Researcher: The target, an FeS cluster biogenesis domain-containing protein from Bacillales, is: MEIEITKAASEKIAEKIKSDTGYLKLKYDTEGTGCVLNGVPILWYVEAAEEEDKLIETNDRPILVETSKTVFYDKKLKIDFSESARTFQLKSPGQTINGRMNFKNMVK

The starting nanobody is: EVKLVESGGGLVQPGGSLRLSCAASGSTSSIYRMGWYRQTPGKQRDLVADIFIKGSTKYGDSVKGRFTISRDNTKNTVYLQMNSLKPEDTAVYYCYGLILNSGIYWGQGTQVTVSS

The predicted pose of the binder on its target:
Amino acid sequence: MEIEITKAASEKIAEKIKSDTGYLKLKYDTEGTGCVLNGVPILWYVEAAEEEDKLIETNDRPILVETSKTVFYDKKLKIDFSESARTFQLKSPGQTINGRMNFKNMVK
Amino acid sequence: EVKLVESGGGLVQPGGSLRLSCAASGSTSSIYRMGWYRQTPGKQRDLVADIFIKGSTKYGDSVKGRFTISRDNTKNTVYLQMNSLKPEDTAVYYCYGLILNSGIYWGQGTQVTVSS
């Protein structure tokens, strides 16, 4: 799995976290669907890695991904920020996986 | 493949000091963070201290000012200097490491007992 973080996304993440003590995480949220096949990617900033997390090296800061959820993503991913939509986006070659990806800072 | 080996635990009197070490071995390209959690029976693991590969540190509130974490990136080793030890510091101390392009790894734990 390869993950790229665009300059726009990197700068926006830095604005939102204020502190470099946590971990960026690509969370596959299934709570709203009740079905693992219909999860929604969310960008989290968390205090600690979980046992199932894999730390993926990127062109920017590394990012945690749930190992059990990697099957629901493409091999190549891009995390971008749309200035016009004022939101994060998760993309793969030829498609937008989540055009309005939420960001949640869980580090106090 | 990756192994974390802790050392330095033991029995110490209140007010005393201990120094814990944790060495990572195996296929380790870059350790993003290393640190220590501790656990008493029946409770969750609590953060004691960790250190980022670029040097920033984080401490649990109950150990700030008494414990100091340091690292030697050339040896993939982290050290925890524990001063002014108190009975409530009694726990099993677990080393952990978060490794780039891999995941989280835990040591087997080392017992620290603070008692007169």

Where do they meet?

Modeller: On the target's strand residues Y23 and L55 and nearby loops. Numbering runs sequentially along each chain, without an antibody scheme. The binder's Y32, L98 and L100 cover a patch formed by Y23, A49, L55 and P62, while its N101 and S102 hydrogen-bond to the L55 backbone. All structures and binding effects here are computed, so however plausible, they remain unmeasured.

Researcher: In the binder, D50 has no steady contact, I99 grazes the target's L55, and I104 rests on its E51. Would D50H/I99W/I104H be a step backward?

Modeller: Yes, predicted binding worsens greatly, and no reliable pose emerges. The three rings may fit poorly, but their effects can't be separated. The starting design stays as the reference, our best so far.

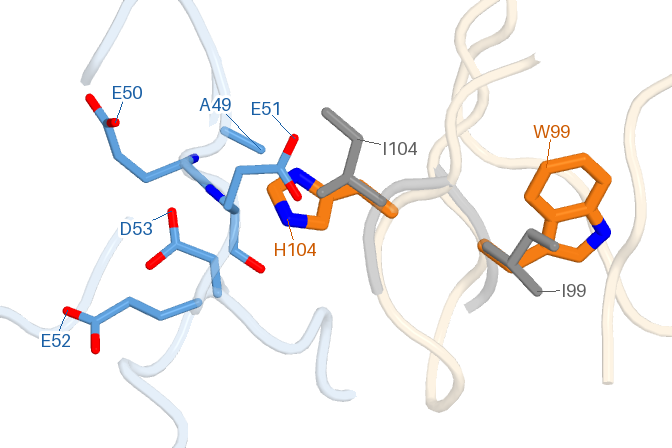
I104H and I99W overlaid on the earlier pose near target A49 to D53, with old side chains gray, new ones orange and target residues blue. These views use one predicted model apiece and draw its polar contacts as dashes; the discussion ignores those that don't recur across predictions.

Researcher: S30 in CDR1 has no lasting contact. If I introduce S30R, does predicted binding go down?

Modeller: No, it goes up. R30 forms a salt bridge with the target's E57, probably because arginine has the reach and positive charge that serine lacks. This becomes the reference.

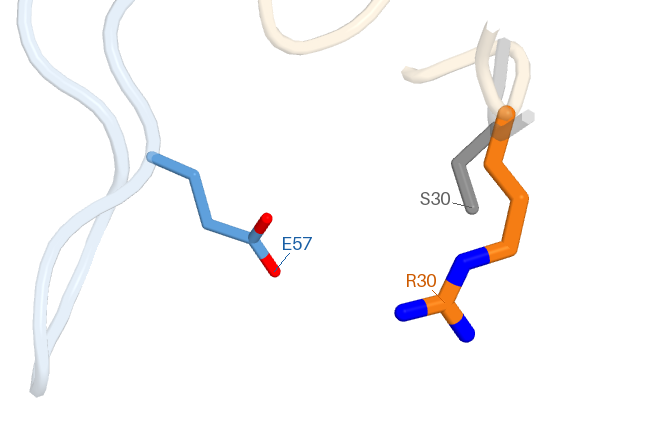
S30R with target E57.

Researcher: S102 in CDR3 pairs its backbone with the target's L55. How does S102G change modelled affinity?

Modeller: It probably leaves it unchanged. Glycine makes the same backbone hydrogen bond, so the serine side chain seems dispensable. The reference keeps serine.

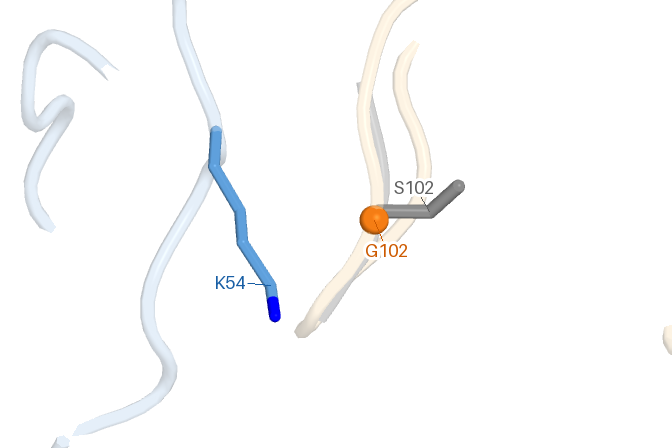
S102G with target K54.

Researcher: R33 lies against the target's T21 and Y23, bonding to the T21 backbone, and L100 covers L55 and P62. Would R33A/L100F, together with S102G, set the binder back?

Modeller: No, it is a large predicted advance, and the new reference. F100 adds packing on E57, G102 keeps the backbone bond, and A33 only brushes Y23. Meanwhile the binder's D50 gains a hydrogen bond to Y23, and its F52 settles on T21 and Y23. Removing arginine may let CDR2 approach while phenylalanine covers more surface, but neither mutation is tested alone.

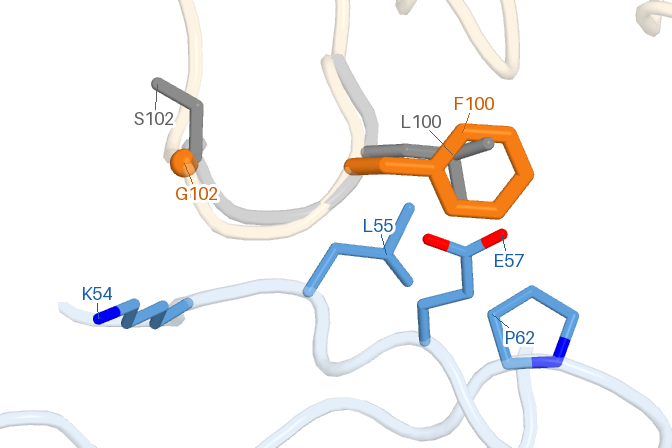
L100F and S102G with target K54, L55, E57 and P62.

Researcher: F52 now contacts T21 and Y23, N101 bonds to the L55 and E57 backbones, and G102 to that of L55. With F52L/N101D/G102S, does computed binding fall?

Modeller: No, it holds steady. L52 covers the same residues, and both L55 bonds survive. D101 loses the E57 bond and puts a negative charge near that glutamate. New packing, of binder K58 on E47 and binder L98 on L64, may compensate. The reference stands.

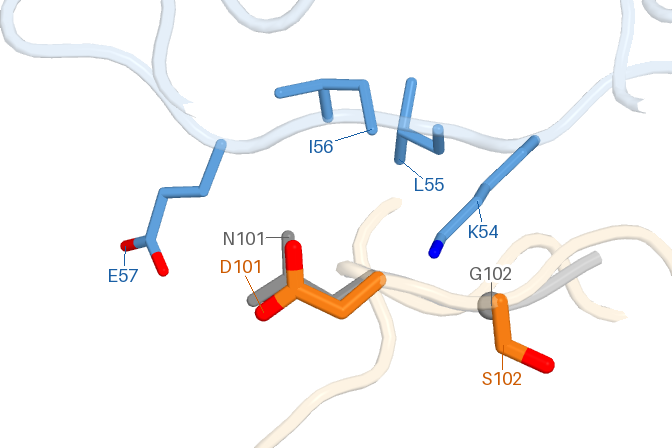
N101D and G102S with target K54, L55, I56 and E57.

Researcher: Y32 in CDR1 sits on the target's Y23, L55 and P62, F100 on L55, E57 and P62, and G102 pairs with L55. What does Y32I/F100W/G102Q do to affinity?

Modeller: It probably lowers it sharply, and the prediction finds no dependable pose. Losing the tyrosine or crowding CDR3 could each be responsible. None of these is kept.

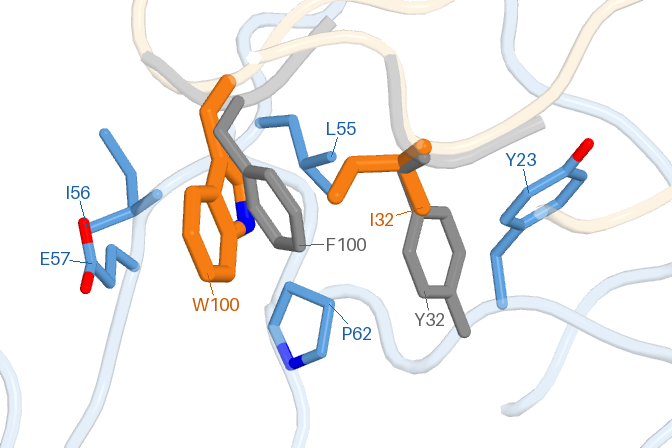
F100W and Y32I with target Y23, L55, I56, E57 and P62.

Researcher: In CDR2, S56 skims the target's D20 and T21, while K58 lies on T21 and bonds to the T21 and E47 backbones. Changing them along with Y32, is Y32K/S56L/K58S a step backward?

Modeller: Yes, a large one in the prediction, with no trustworthy placement. Lysine at 32 may suit the hydrophobic patch poorly, and serine at 58 is probably too short for those bonds. The reference is unchanged.

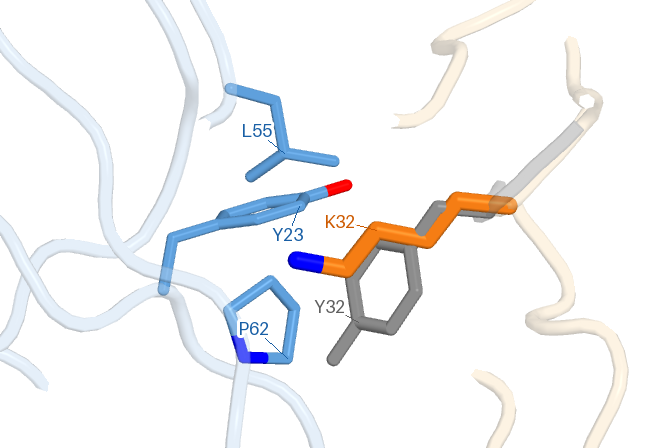
Y32K overlaid on the earlier pose, with target Y23, L55 and P62.

Researcher: If I introduce only Y32L, replacing the ring on Y23, L55 and P62, does expected binding go down?

Modeller: Yes, it drops steeply, and the pose becomes uncertain. This single mutation suggests that hydrophobicity is not enough: the patch seems to need tyrosine's broad ring, its hydroxyl, or both. Y32 stays.

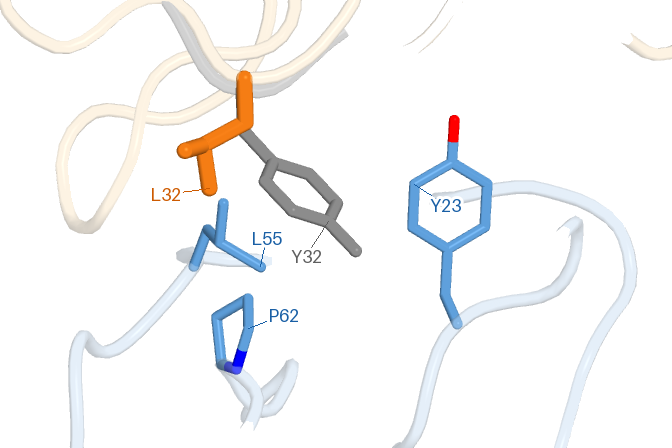
Y32L overlaid on the earlier pose, with target Y23, L55 and P62.

Researcher: A33 makes only glancing contact with the target's Y23. How does A33H affect predicted affinity?

Modeller: It probably lowers it a lot. H33 packs against Y23 and hydrogen-bonds to it, but the binder loses D50's bond to Y23, K58's packing on T21 and N101's bond to the E57 backbone. A larger residue here seems to displace its neighbours, so alanine remains.

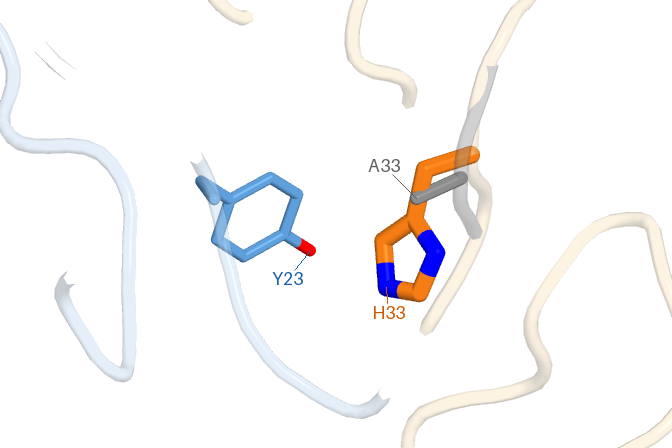
A33H with target Y23.

Researcher: N101 bonds to the target's backbone at L55 and E57. Would N101Y be a move backward?

Modeller: Yes, modelled binding worsens. Y101 retains both bonds and adds packing on I56 and E57, so the contacts don't explain the loss. The reference keeps asparagine.

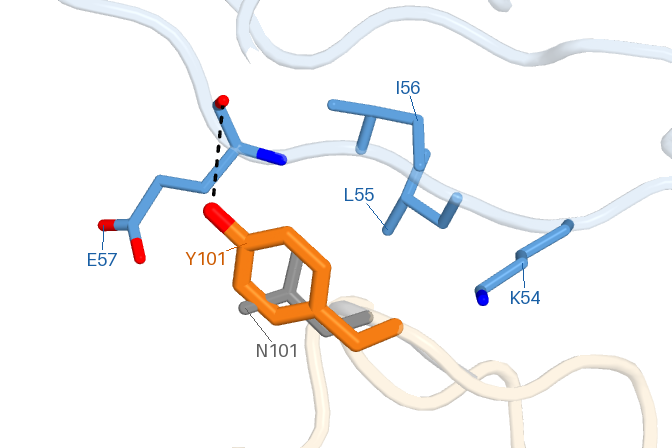
N101Y with target K54, L55, I56 and E57.

Researcher: F52 rests on the target's T21 and Y23, Y96 in CDR3 just reaches Y23, and G102 pairs with L55. Does F52Y/Y96I/G102A reduce predicted binding?

Modeller: Yes, severely. Y52 keeps the packing and adds hydrogen bonds to Y23 and the T21 backbone, and A102 still pairs with L55. However, I96 has no steady contact and N101 loses its E57 bond. The loops may have shifted, though no one mutation can be blamed. The reference holds.

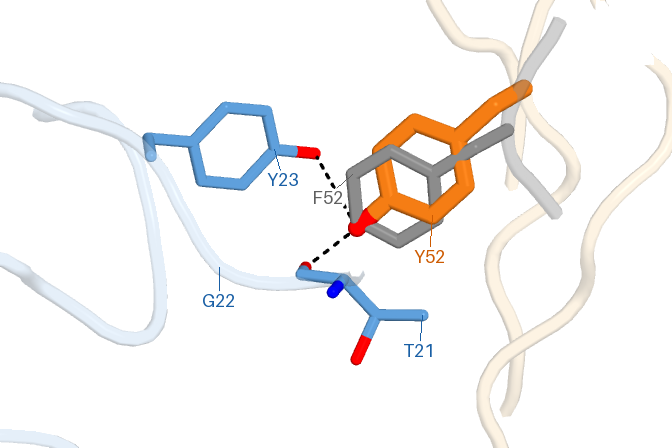
F52Y with target T21, G22 and Y23.

Researcher: K58 lies along the target's T21 and bonds to the T21 and E47 backbones. How does K58Q alter computed affinity?

Modeller: It probably weakens it greatly. Q58 keeps the packing and the E47 bond but loses the T21 bond, while F52 gains contact with G22. Lysine's longer, charged side chain may be better at bridging two backbone carbonyls in this acidic area. K58 stays.

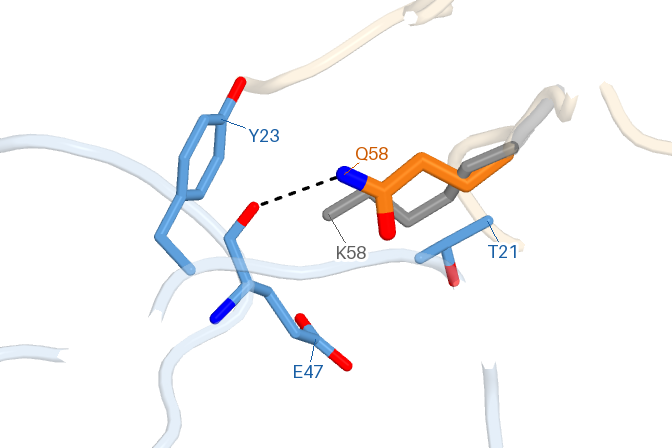
K58Q with target T21, Y23 and E47.

Researcher: I104 in CDR3 now leans on the target's A49 and E50, with F52 on T21 and Y23 and G102 paired to L55. Would F52G/G102S/I104E lose ground?

Modeller: Yes, predicted binding is much worse. G52 has no steady contact, though S102 keeps its backbone bond. E104 packs on E51 and bonds to its backbone, while the binder's framework W106 loses its bond to E51. Removing the ring and adding an acid beside target glutamates are both plausible costs. None is adopted.

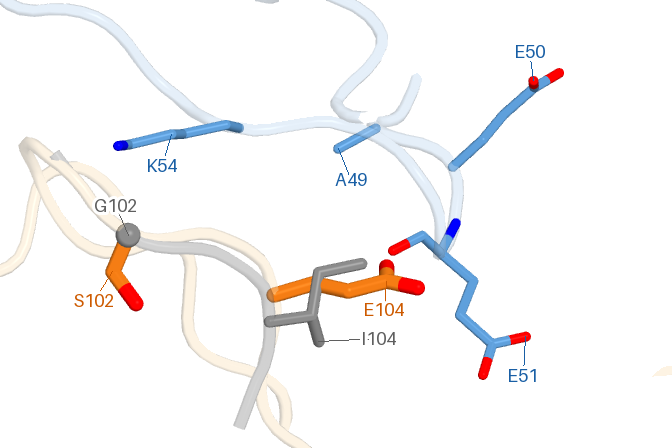
I104E and G102S with target A49, E50, E51 and K54.

Researcher: Y32 covers Y23, L55 and P62, A33 brushes Y23, and G102 pairs with L55. If I introduce Y32M/A33W/G102F, does modelled binding decline?

Modeller: Yes, it falls heavily, with no credible pose. That fits the earlier results of removing the ring at 32 and enlarging 33, but says little about F102. The reference stands.

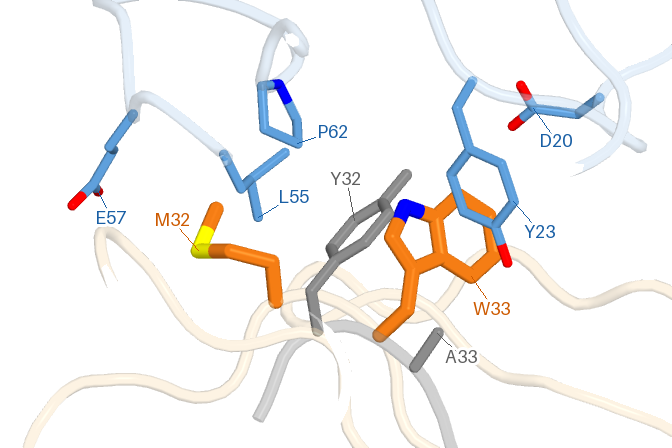
Y32M and A33W with target D20, Y23, L55, E57 and P62.

Researcher: I99 grazes the target's L55, F52 lies on T21 and Y23, and I104 on A49 and E50. How does F52G/I99S/I104E change expected affinity?

Modeller: It probably cuts it sharply, and the binder can't be placed with confidence. G52 and E104 already fared poorly together, so serine's own effect at 99 is unclear. All three are set aside.

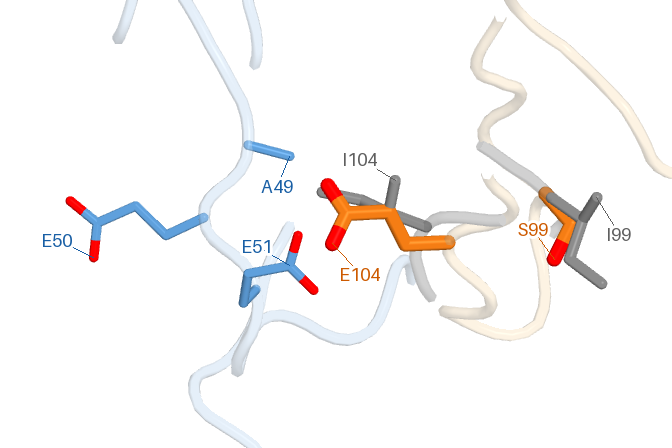
I104E and I99S overlaid on the earlier pose, with target A49, E50 and E51.

Researcher: L98 in CDR3 sits on the target's Y23, A49 and L55, Y96 just reaches Y23, and N101 bonds to L55 and E57. Would Y96G/L98F/N101S be a setback?

Modeller: Yes, a large predicted one, leaving no reliable pose. Phenylalanine might overfill leucine's space, or glycine might loosen the base of the loop. The reference remains.

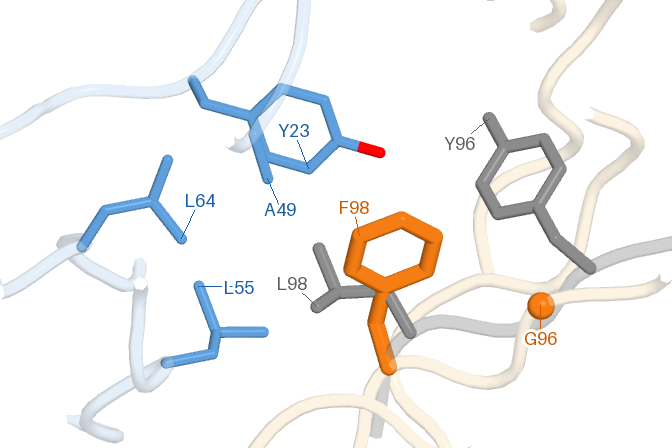
L98F and Y96G with target Y23, A49, L55 and L64.

Researcher: With Y32 on Y23, L55 and P62, I99 grazing L55, and N101 bonded to L55 and E57, does Y32F/I99V/N101I lower predicted binding?

Modeller: Yes, by a wide margin. F32 and V99 keep their predecessors' contacts, and F100 gains packing on I56. I101 holds the L55 bond but loses the one to E57, and G102 no longer pairs with L55. Branched isoleucine may distort this stretch, though the missing hydroxyl at 32 could also matter. The reference is retained.

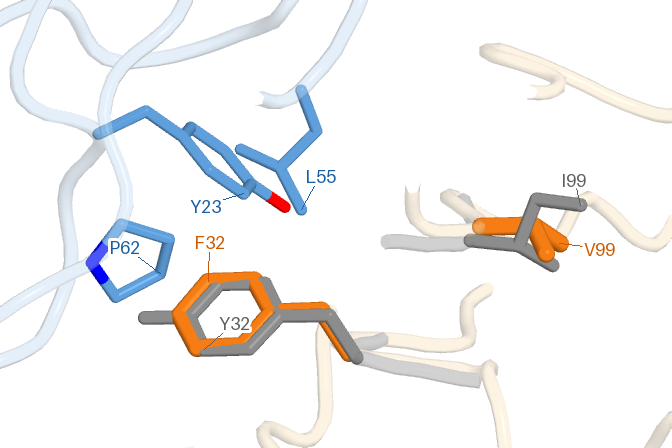
Y32F and I99V with target Y23, L55 and P62.

Researcher: Which design is best overall?

Modeller: The one carrying S30R/R33A/L100F/S102G. It is predicted to bind far better than the start, with moderate confidence in its interface: EVKLVESGGGLVQPGGSLRLSCAASGSTSRIYAMGWYRQTPGKQRDLVADIFIKGSTKYGDSVKGRFTISRDNTKNTVYLQMNSLKPEDTAVYYCYGLIFNGGIYWGQGTQVTVSS

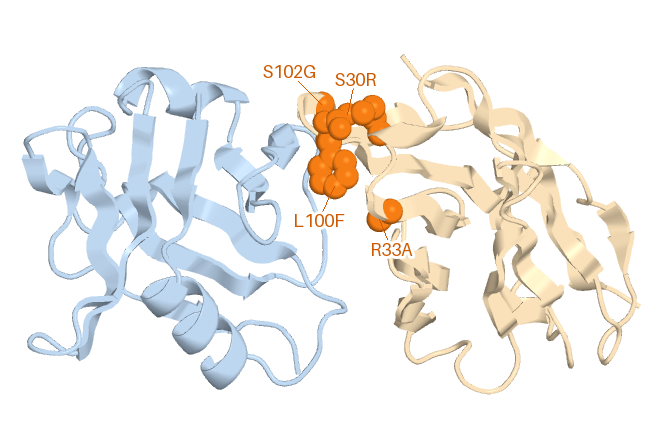
The final complex, target pale blue and binder pale orange, with side chains that differ from the start as orange spheres.

Researcher: What does this target want from a binder?

Modeller: The predictions favor covering its Y23, L55 and P62 patch with tyrosine at binder position 32, leucine at 98 and phenylalanine at 100. They favor backbone pairing with L55 through 101 and 102, with asparagine at the first and glycine or serine at the second. A small residue at 33 seems to leave room for D50 to bond to Y23 and for a hydrophobic residue at 52 to pack on T21 and Y23. Around the rim, they favor R30 facing E57, K58 bridging the T21 and E47 backbones, and I104 and W106 along A49 to E51.

The clearest things to avoid are leucine at 32, histidine at 33, glutamine at 58 and, less severely, tyrosine at 101. Glycine at 52 and glutamate at 104 also look unfavorable, though they appear only together. An added contact is no guarantee of better predicted binding, especially when it costs the neighbouring ones.